Biochemist: The target is a short-chain dehydrogenase/reductase (SDR) from Penicillium: MTPTIASVTGANRGLGFGLLKLLMAKPNYAVVAAVRDPAHPTAKDLSQLSTGEGSRIIAINKGDDHVGNAVTNAGIAKVYALVKDFKRANALENIEVNILSVVFLDQATRPLLGKSISKPVYSIIGSRAGGLGCQPPVPSAAYGASKSILPWYGVRNNSEDKWLNTFVLDSGWVQTDMGNGVAKRWGLESAPDTVDKSTSGMVDLIVNGTKQQYGGKVILNSGKVQEW

The starting nanobody is: QVQLQESGGGLVQAGGSLRLSCAVSGIIDDDYMVYWYRQAPGKQRELVAIIFYNGGTAYADSAKGRFTISRDNTKNTVYLQMDNLKPEDTAVYYCNAFDGRRTYWGQGTQVTVSS

Computed backbone of the complex, before any changes:
Amino acid sequence: MTPTIASVTGANRGLGFGLLKLLMAKPNYAVVAAVRDPAHPTAKDLSQLSTGEGSRIIAINKGDDHVGNAVTNAGIAKVYALVKDFKRANALENIEVNILSVVFLDQATRPLLGKSISKPVYSIIGSRAGGLGCQPPVPSAAYGASKSILPWYGVRNNSEDKWLNTFVLDSGWVQTDMGNGVAKRWGLESAPDTVDKSTSGMVDLIVNGTKQQYGGKVILNSGKVQEW
Amino acid sequence: QVQLQESGGGLVQAGGSLRLSCAVSGIIDDDYMVYWYRQAPGKQRELVAIIFYNGGTAYADSAKGRFTISRDNTKNTVYLQMDNLKPEDTAVYYCNAFDGRRTYWGQGTQVTVSS
């Protein structure tokens, strides 16, 4: 059986690993993962994931760690300022990590995605913070602005590439190190959604969602299509 | 059209209690989350409590142990029970809802706690 090829980008490290784990457990999937060095021990951990029948990981050498750094290096104070208070350096950092990395990962994975016999998926992890009509009521000026362009790219990429199903996923507010750190800065004990709940929901959308249904849209992990 | 209507504010003596209500209309399914915020004059708006899609709740440190957020799906209303009120709790209280598609704000209700 020929695999369906999917790529997911924009996820933080814990969320990204959870998504890969669940997708790899599905039969007949080839999941494209970007790594800095395919020979590095971290890449070996990816290759040891339990896989469904006919499924595999396709590692590509990105040559930089912008996506990985975005997940692991984002400081809450750097990303959660009021508009009047955010700094040029934070804005530039968020642009590099959250916008440019998504576009260039799409370019890098395109040759592999084009080999899928079933309609391939390019899924972008967005954020409610980037929505125009659904923003959470918390300061997020640098981060939110950088995430607001992703729905635009999702629409354009989906329209330009009839052969590719491109959509943006909203993970919700997840109990990762970053999500819980944000929660604690706002006086909450933890983020509301578990990694398992969020990743299960998003994997269902990746596996079962069609271009007609989800292409060019922003979808919450529950399946609700967001207005942006 | 979705509307949020807060009620239950008023004047109360320190140590007293109030229950705020956020009546939610126009959301087709009951799958929404609600934030309670408050803002005192000249202060930044601060989060007080959240109730999530699944009924789970979270509280700011200033609210823990004194405030309880709850939801009655039969009335499409979210409550904030505020006990042992202090003058520092004086503010306009707002509800904010997210139904998975967009965000909605209520108009606010004034809570005043006298010493």
């Amino acid at each position: 059986m020929t695999p369906t090829i999917a790529s997911v980008t924009g996820a933080n490290r814990g969320l990204g690993f959870g998504l890969l784990k669940l997708l790899m457990a599905k039969p007949n999937y080839a999941v494209v993962a970007a790594v800095r060095d395919p020979a590095h021990p971290t890449a070996k951990d990816l290759s040891q994931l339990s896989t469904g029948e006919g499924s595999r990981i396709i590692a590509i050498n990105k040559g930089d760690d912008h996506v990985g750094n975005a997940v692991t290096n984002a400081g809450i104070a750097k990303v959660y300022a009021l508009v009047k208070d955010f700094k040029r350096a934070n804005a530039l950092e968020n642009i590099e990590v959250n916008i440019l990395s998504v576009v260039f990962l799409d370019q890098a994975t395109r040759p592999l995605l084009g080999k899928s016999i079933s309609k391939p998926v390019y899924s972008i992890i967005g954020s409610r913070a980037g929505g125009l009509g659904c923003q959470p009521p918390v300061p997020s000026a640098a981060y939110g602005a950088s995430k607001s362009i992703l729905p635009w790219y999702g629409v354009r990429n989906n329209s330009e590439d009839k052969w590719l199903n491109t959509f943006v996923l909203d993970s919700g507010w997840v109990q990762t190190d970053m999500g819980n750190g944000v929660a604690k800065r706002w006086g909450l004990e933890s983020a509301p959604d578990t990694v398992d709940k969020s990743t299960s929901g998003m994997v269902d959308l990746i596996v079962n969602g069609t271009k007609q249904q989800y292409g060019g849209k922003v979808i919450l992990n529950s399946g609700k299509v967001q207005e942006w | 059209q979705v509307q949020l209507q807060e009620s239950g504010g008023g004047l109360v003596q320190a140590g007293g209690s109030l229950r705020l209500s956020c009546a939610v209309s126009g959301i087709i399914d009951d799958d929404y989350m609600v934030y309670w915020y408050r803002q005192a004059p000249g202060k930044q708006r601060e989060l007080v409590a959240i109730i999530f899609y699944n009924g789970g709740t979270a509280y700011a440190d200033s609210a823990k142990g004194r405030f309880t957020i709850s939801r009655d799906n039969t009335k499409n209303t979210v409550y904030l029970q505020m006990d042992n009120l202090k003058p520092e709790d004086t503010a306009v209280y707002y509800c904010n809802a997210f139904d998975g598609r967009r965000t909605y704000w209520g108009q606010g209700t004034q809570v005043t706690v006298s010493s």

Structural biologist: All structures and binding outcomes here are computed predictions, not measurements.

Biochemist: Numbering each chain sequentially, what does N54->L in the nanobody's CDR2 do?

Structural biologist: It ranks lower than the starting design, our reference. N54 has no consistent target contact, and the leucine variant cannot be placed reliably, so contacts don't explain the drop.

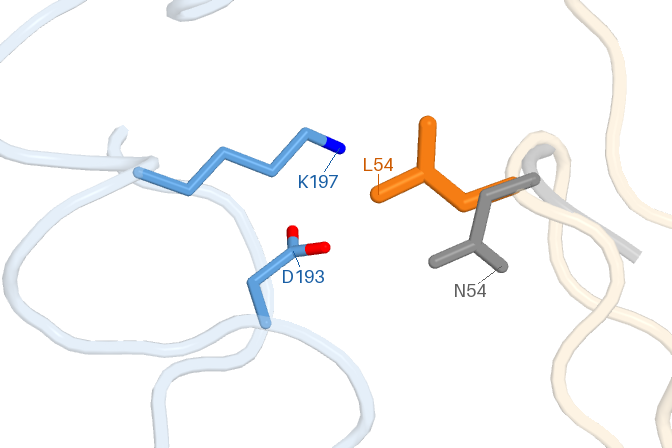
N54->L overlaid on the reference pose near target D193 and K197, with the old side chain gray, the new orange and target residues blue. Only one of the repeated predictions is pictured each time, with dashes for its possible hydrogen bonds; the discussion ignores those that don't recur across predictions.

Biochemist: What about R101->F in CDR3?

Structural biologist: Predicted binding is weaker. R101 forms a salt bridge and a backbone hydrogen bond with target E227. Phenylalanine cannot pair with that charge, which may be why no dependable pose emerges.

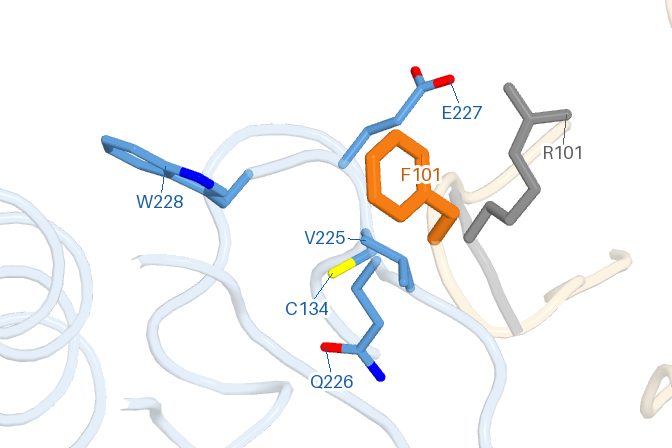
R101->F overlaid on the reference pose near target Q226, E227 and W228.

Biochemist: And F98->I + R101->F?

Structural biologist: This candidate ranks lower, with an uncertain pose. It removes R101's charge and the CDR3 ring lying against target R128 and C134. Since R101->F already ranks lower alone, we learn little about isoleucine.

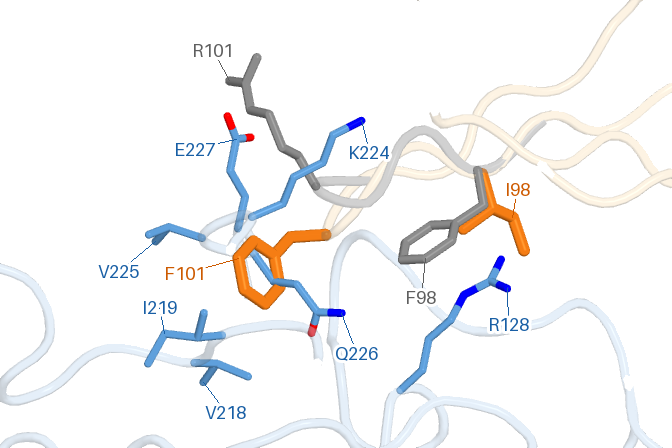
F98->I + R101->F overlaid on the reference pose near target R128 and E227.

Biochemist: How does D31->E + Y35->K fare in CDR1?

Structural biologist: The modelled interaction gets weaker, and no clear pose forms. D31 pairs with target K224, while Y35 hydrogen-bonds to target R128 and touches P137. Glutamate keeps the charge but reaches further, and lysine might repel R128. Either could matter.

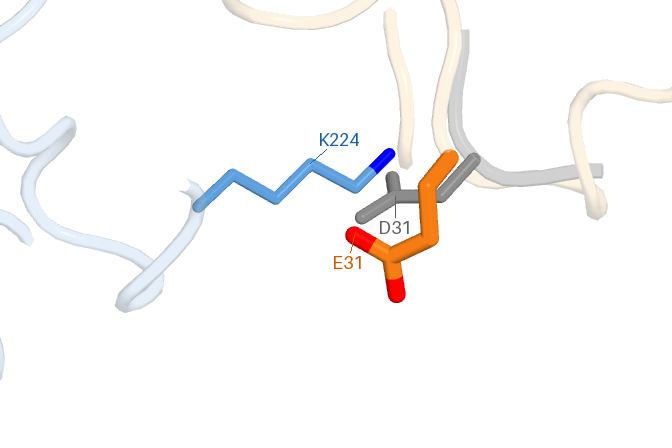
D31->E overlaid on the reference pose near target K224.

Biochemist: What happens with D99->R + T103->S in CDR3?

Structural biologist: It ranks lower, without a trustworthy pose. D99's backbone hydrogen-bonds to target K224, and T103 rests against target C134. Arginine near that lysine could be unfavorable, and serine offers less packing surface, but their effects aren't separated.

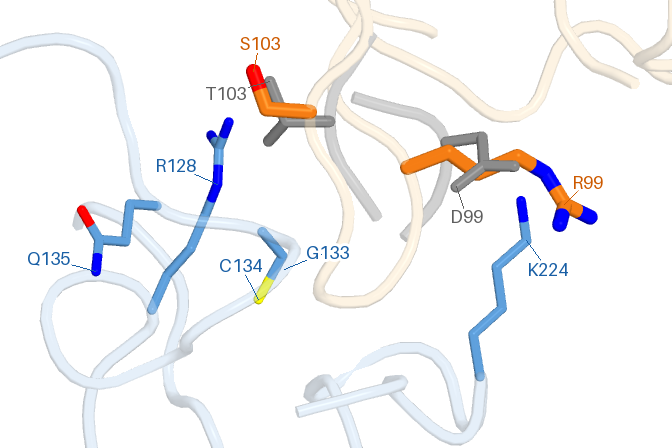
D99->R + T103->S overlaid on the reference pose near target C134 and K224.

Biochemist: And R101->I + T103->S?

Structural biologist: Predicted binding weakens and the placement is unresolved. Isoleucine cannot keep the salt bridge to target E227, and serine lacks threonine's methyl group near C134; both are plausible costs.

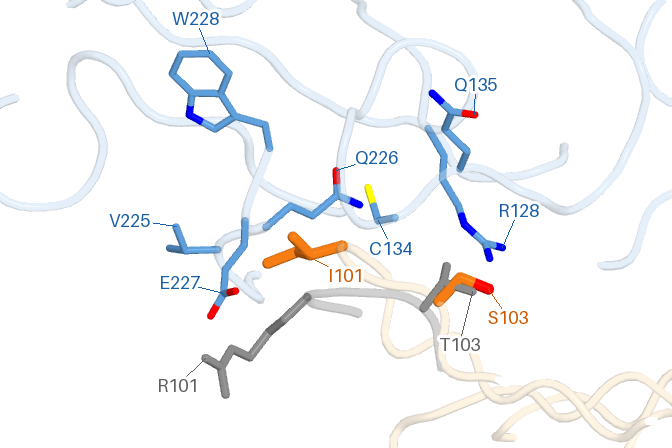
R101->I + T103->S overlaid on the reference pose near target C134 and E227.

Biochemist: How about D99->Y + R101->F?

Structural biologist: The pair ranks lower, with no reliable pose. Losing the charge opposite target E227 could be enough, so tyrosine's effect at the position contacting K224 remains open.

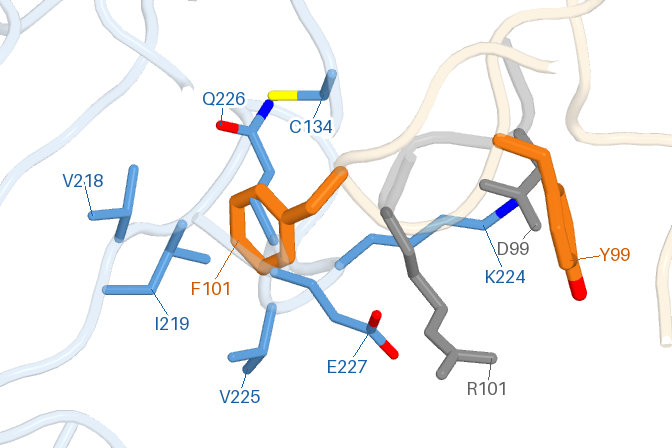
D99->Y + R101->F overlaid on the reference pose near target K224 and E227.

Biochemist: What does T103->A do alone?

Structural biologist: The modelled interaction gets weaker, and the pose is doubtful. Threonine's packing against target C134 may help hold this starting arrangement together.

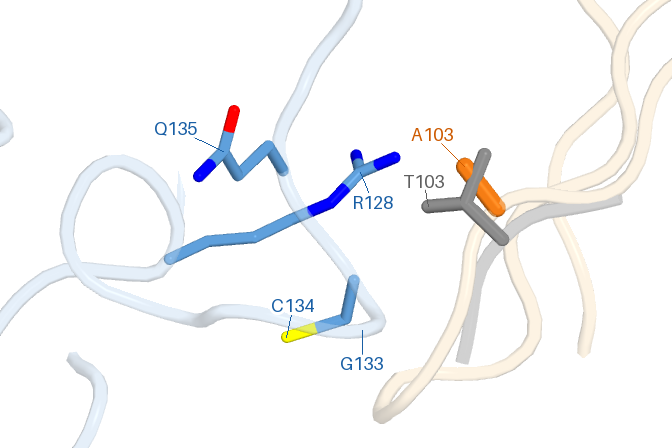
T103->A overlaid on the reference pose near target R128 and C134.

Biochemist: What about D31->N + F52->T, in CDR1 and CDR2?

Structural biologist: Predicted binding is much stronger, making this the reference. N31 gives up the salt bridge to target K224 but still lies against it and hydrogen-bonds to S222. F52 only packed against target P192; T52 keeps that contact and hydrogen-bonds to D193. Small polar groups appear to suit these loops, though neither mutation can take sole credit.

The nanobody also shifts. Its I50 meets target W173, and its Y53 meets L220 and S222. Meanwhile its Y37 leaves target P137, and CDR3 loses R101's backbone bond and R102's salt bridge to target E227.

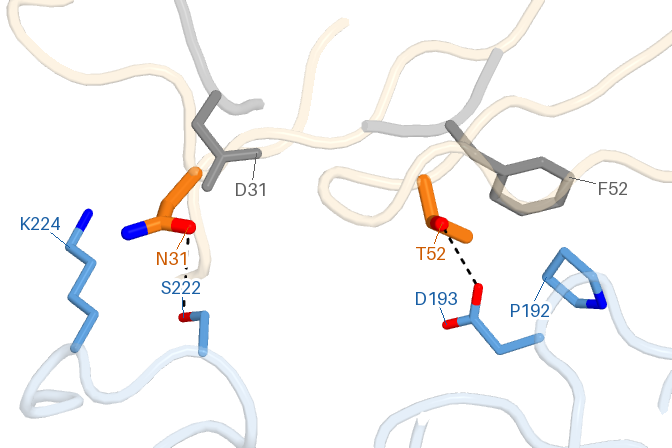
D31->N + F52->T with target P192, D193, S222 and K224.

Biochemist: And F98->I on that background?

Structural biologist: It ranks higher and is carried forward. Isoleucine keeps the contact with target C134 and drops the one with R128. Elsewhere, nanobody N31 reaches target L220, while nanobody D29 loses a salt bridge to K224. A smaller hydrophobic side chain may fit the shifted pose better.

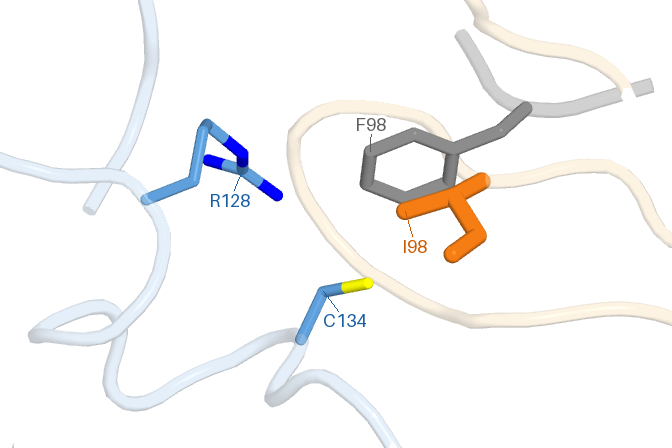
F98->I with target R128 and C134.

Biochemist: How does Y53->F + A58->L in CDR2 compare?

Structural biologist: It ranks far lower, and no convincing pose remains. Y53 sits against target L220, and A58 against P192. Leucine may crowd the proline's loop, or tyrosine's hydroxyl may matter; this pair cannot tell us which.

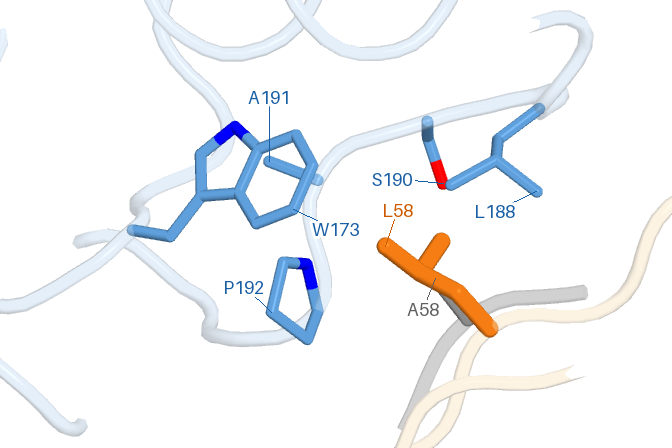
A58->L near target L188, S190 and P192.

Biochemist: What about G56->T, also in CDR2?

Structural biologist: Predicted binding is weaker. Glycine only grazes target P192 and D193, whereas threonine contacts P192 and K197 and hydrogen-bonds to D193. However, nanobody T52 loses its hold on D193, so the added side chain seems to displace a useful neighbor.

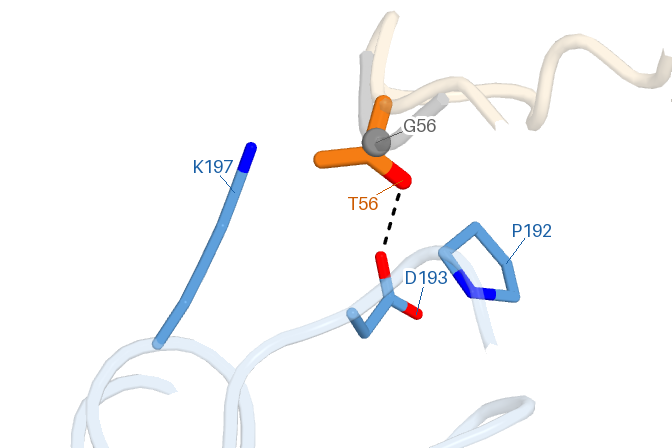
G56->T with target P192, D193 and K197.

Biochemist: And D99->Y + T103->A?

Structural biologist: The modelled interaction gets stronger, and this becomes the reference. D99 only brushed target R128 and Q226; Y99 hydrogen-bonds to K224. The nanobody's D29 regains its salt bridge to K224 and its Y35 bonds to R128, though its R101 loses the salt bridge to E227.

Both threonine and alanine at 103 hardly reach target C134 now, which may explain why a mutation that hurt the starting design is tolerated. Tyrosine's longer reach is a plausible benefit, but it isn't isolated.

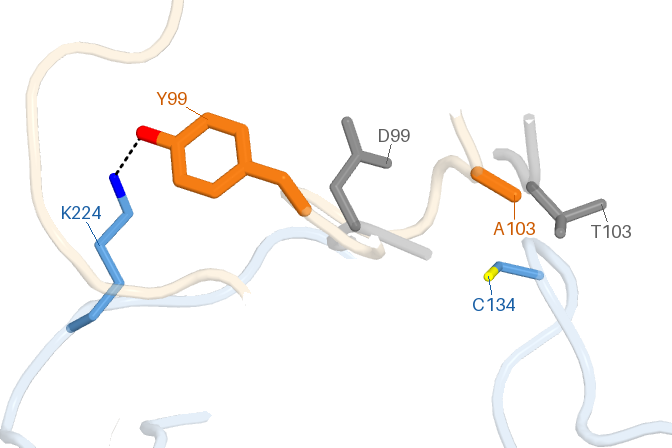
D99->Y + T103->A with target C134 and K224.

Biochemist: What comes of A58->S + I98->R?

Structural biologist: The ranking is essentially unchanged, so the reference stays. S58 and R98 keep the contacts with target P192 and C134, adding hydrogen bonds to the backbones of S190 and Q135, respectively. Nanobody R101 trades target Q226 for E227 and a bond to W228's backbone, while nanobody Y35 loses its bond to R128. Gains and losses may cancel.

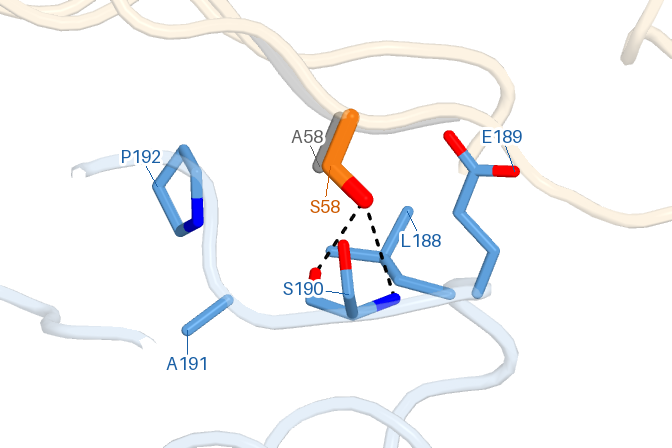
A58->S with target S190 and P192.

Biochemist: What does R101->F do in this setting?

Structural biologist: Predicted binding is far weaker. Arginine lies along target Q226 and W228, whereas phenylalanine contacts G133. In CDR1, D30 replaces D29 as the partner of target K224, and N31 loses its bond to S222. With the E227 salt bridge already absent, arginine's long, flexible shape may matter beyond its charge.

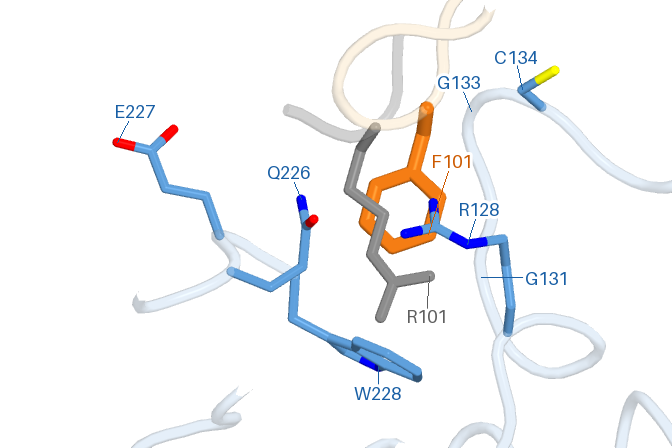
R101->F with target G133, Q226 and W228.

Biochemist: And Y53->Q + A103->D?

Structural biologist: That ranks lower. Q53 keeps target L220 but loses S222, and D103 presses against target C134. Nanobody D30 again takes K224 from D29, and nanobody N31 swaps target S222 for V225's backbone. Losing the ring or putting a charge beside cysteine could each be responsible.

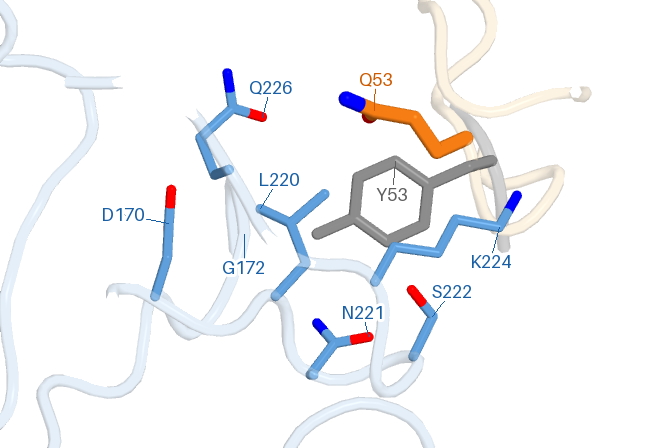
Y53->Q with target L220 and S222.

Biochemist: Which design is best overall?

Structural biologist: The one carrying D31->N + F52->T + F98->I + D99->Y + T103->A. It ranks far higher than the start, with a confidently predicted interface: QVQLQESGGGLVQAGGSLRLSCAVSGIIDDNYMVYWYRQAPGKQRELVAIITYNGGTAYADSAKGRFTISRDNTKNTVYLQMDNLKPEDTAVYYCNAIYGRRAYWGQGTQVTVSS

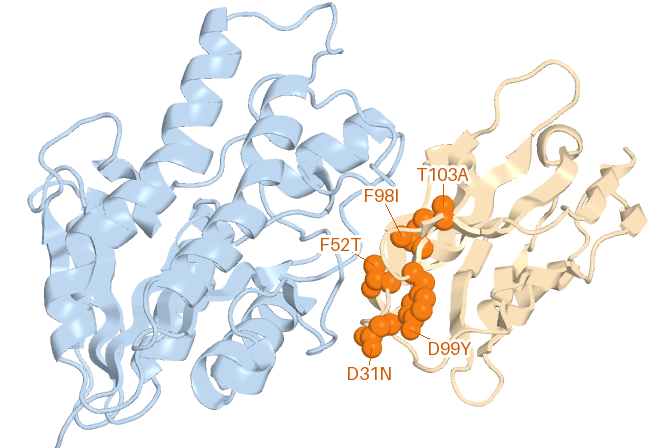
The final complex, with the target pale blue, the nanobody pale orange and mutated side chains as orange spheres.

Biochemist: So what does this target want from a binder?

Structural biologist: The predictions favor polar partners for the target's S222 and K224 loop: an acid at nanobody position 29, an amide at 31 and tyrosine at 99, with Y53 covering target L220.

At target P192 and D193, they favor compact CDR2 residues: a hydroxyl at 52, glycine at 56, and alanine or serine at 58. Nearby, the nanobody's T57 and Y59 form backbone hydrogen bonds, and its K64 pairs with target E189.

Nanobody L47 and I50 supply hydrophobic packing against target W186 and W173, respectively, and nanobody Y35 bonds to R128. In CDR3, the predictions favor isoleucine over phenylalanine at 98, against target C134, and arginine at 101, along Q226 and W228.

Avoid phenylalanine at 101 and threonine at 56. Bulk at 58, replacing Y53 and an acid at 103 are also suspect, though those appear only in paired mutations.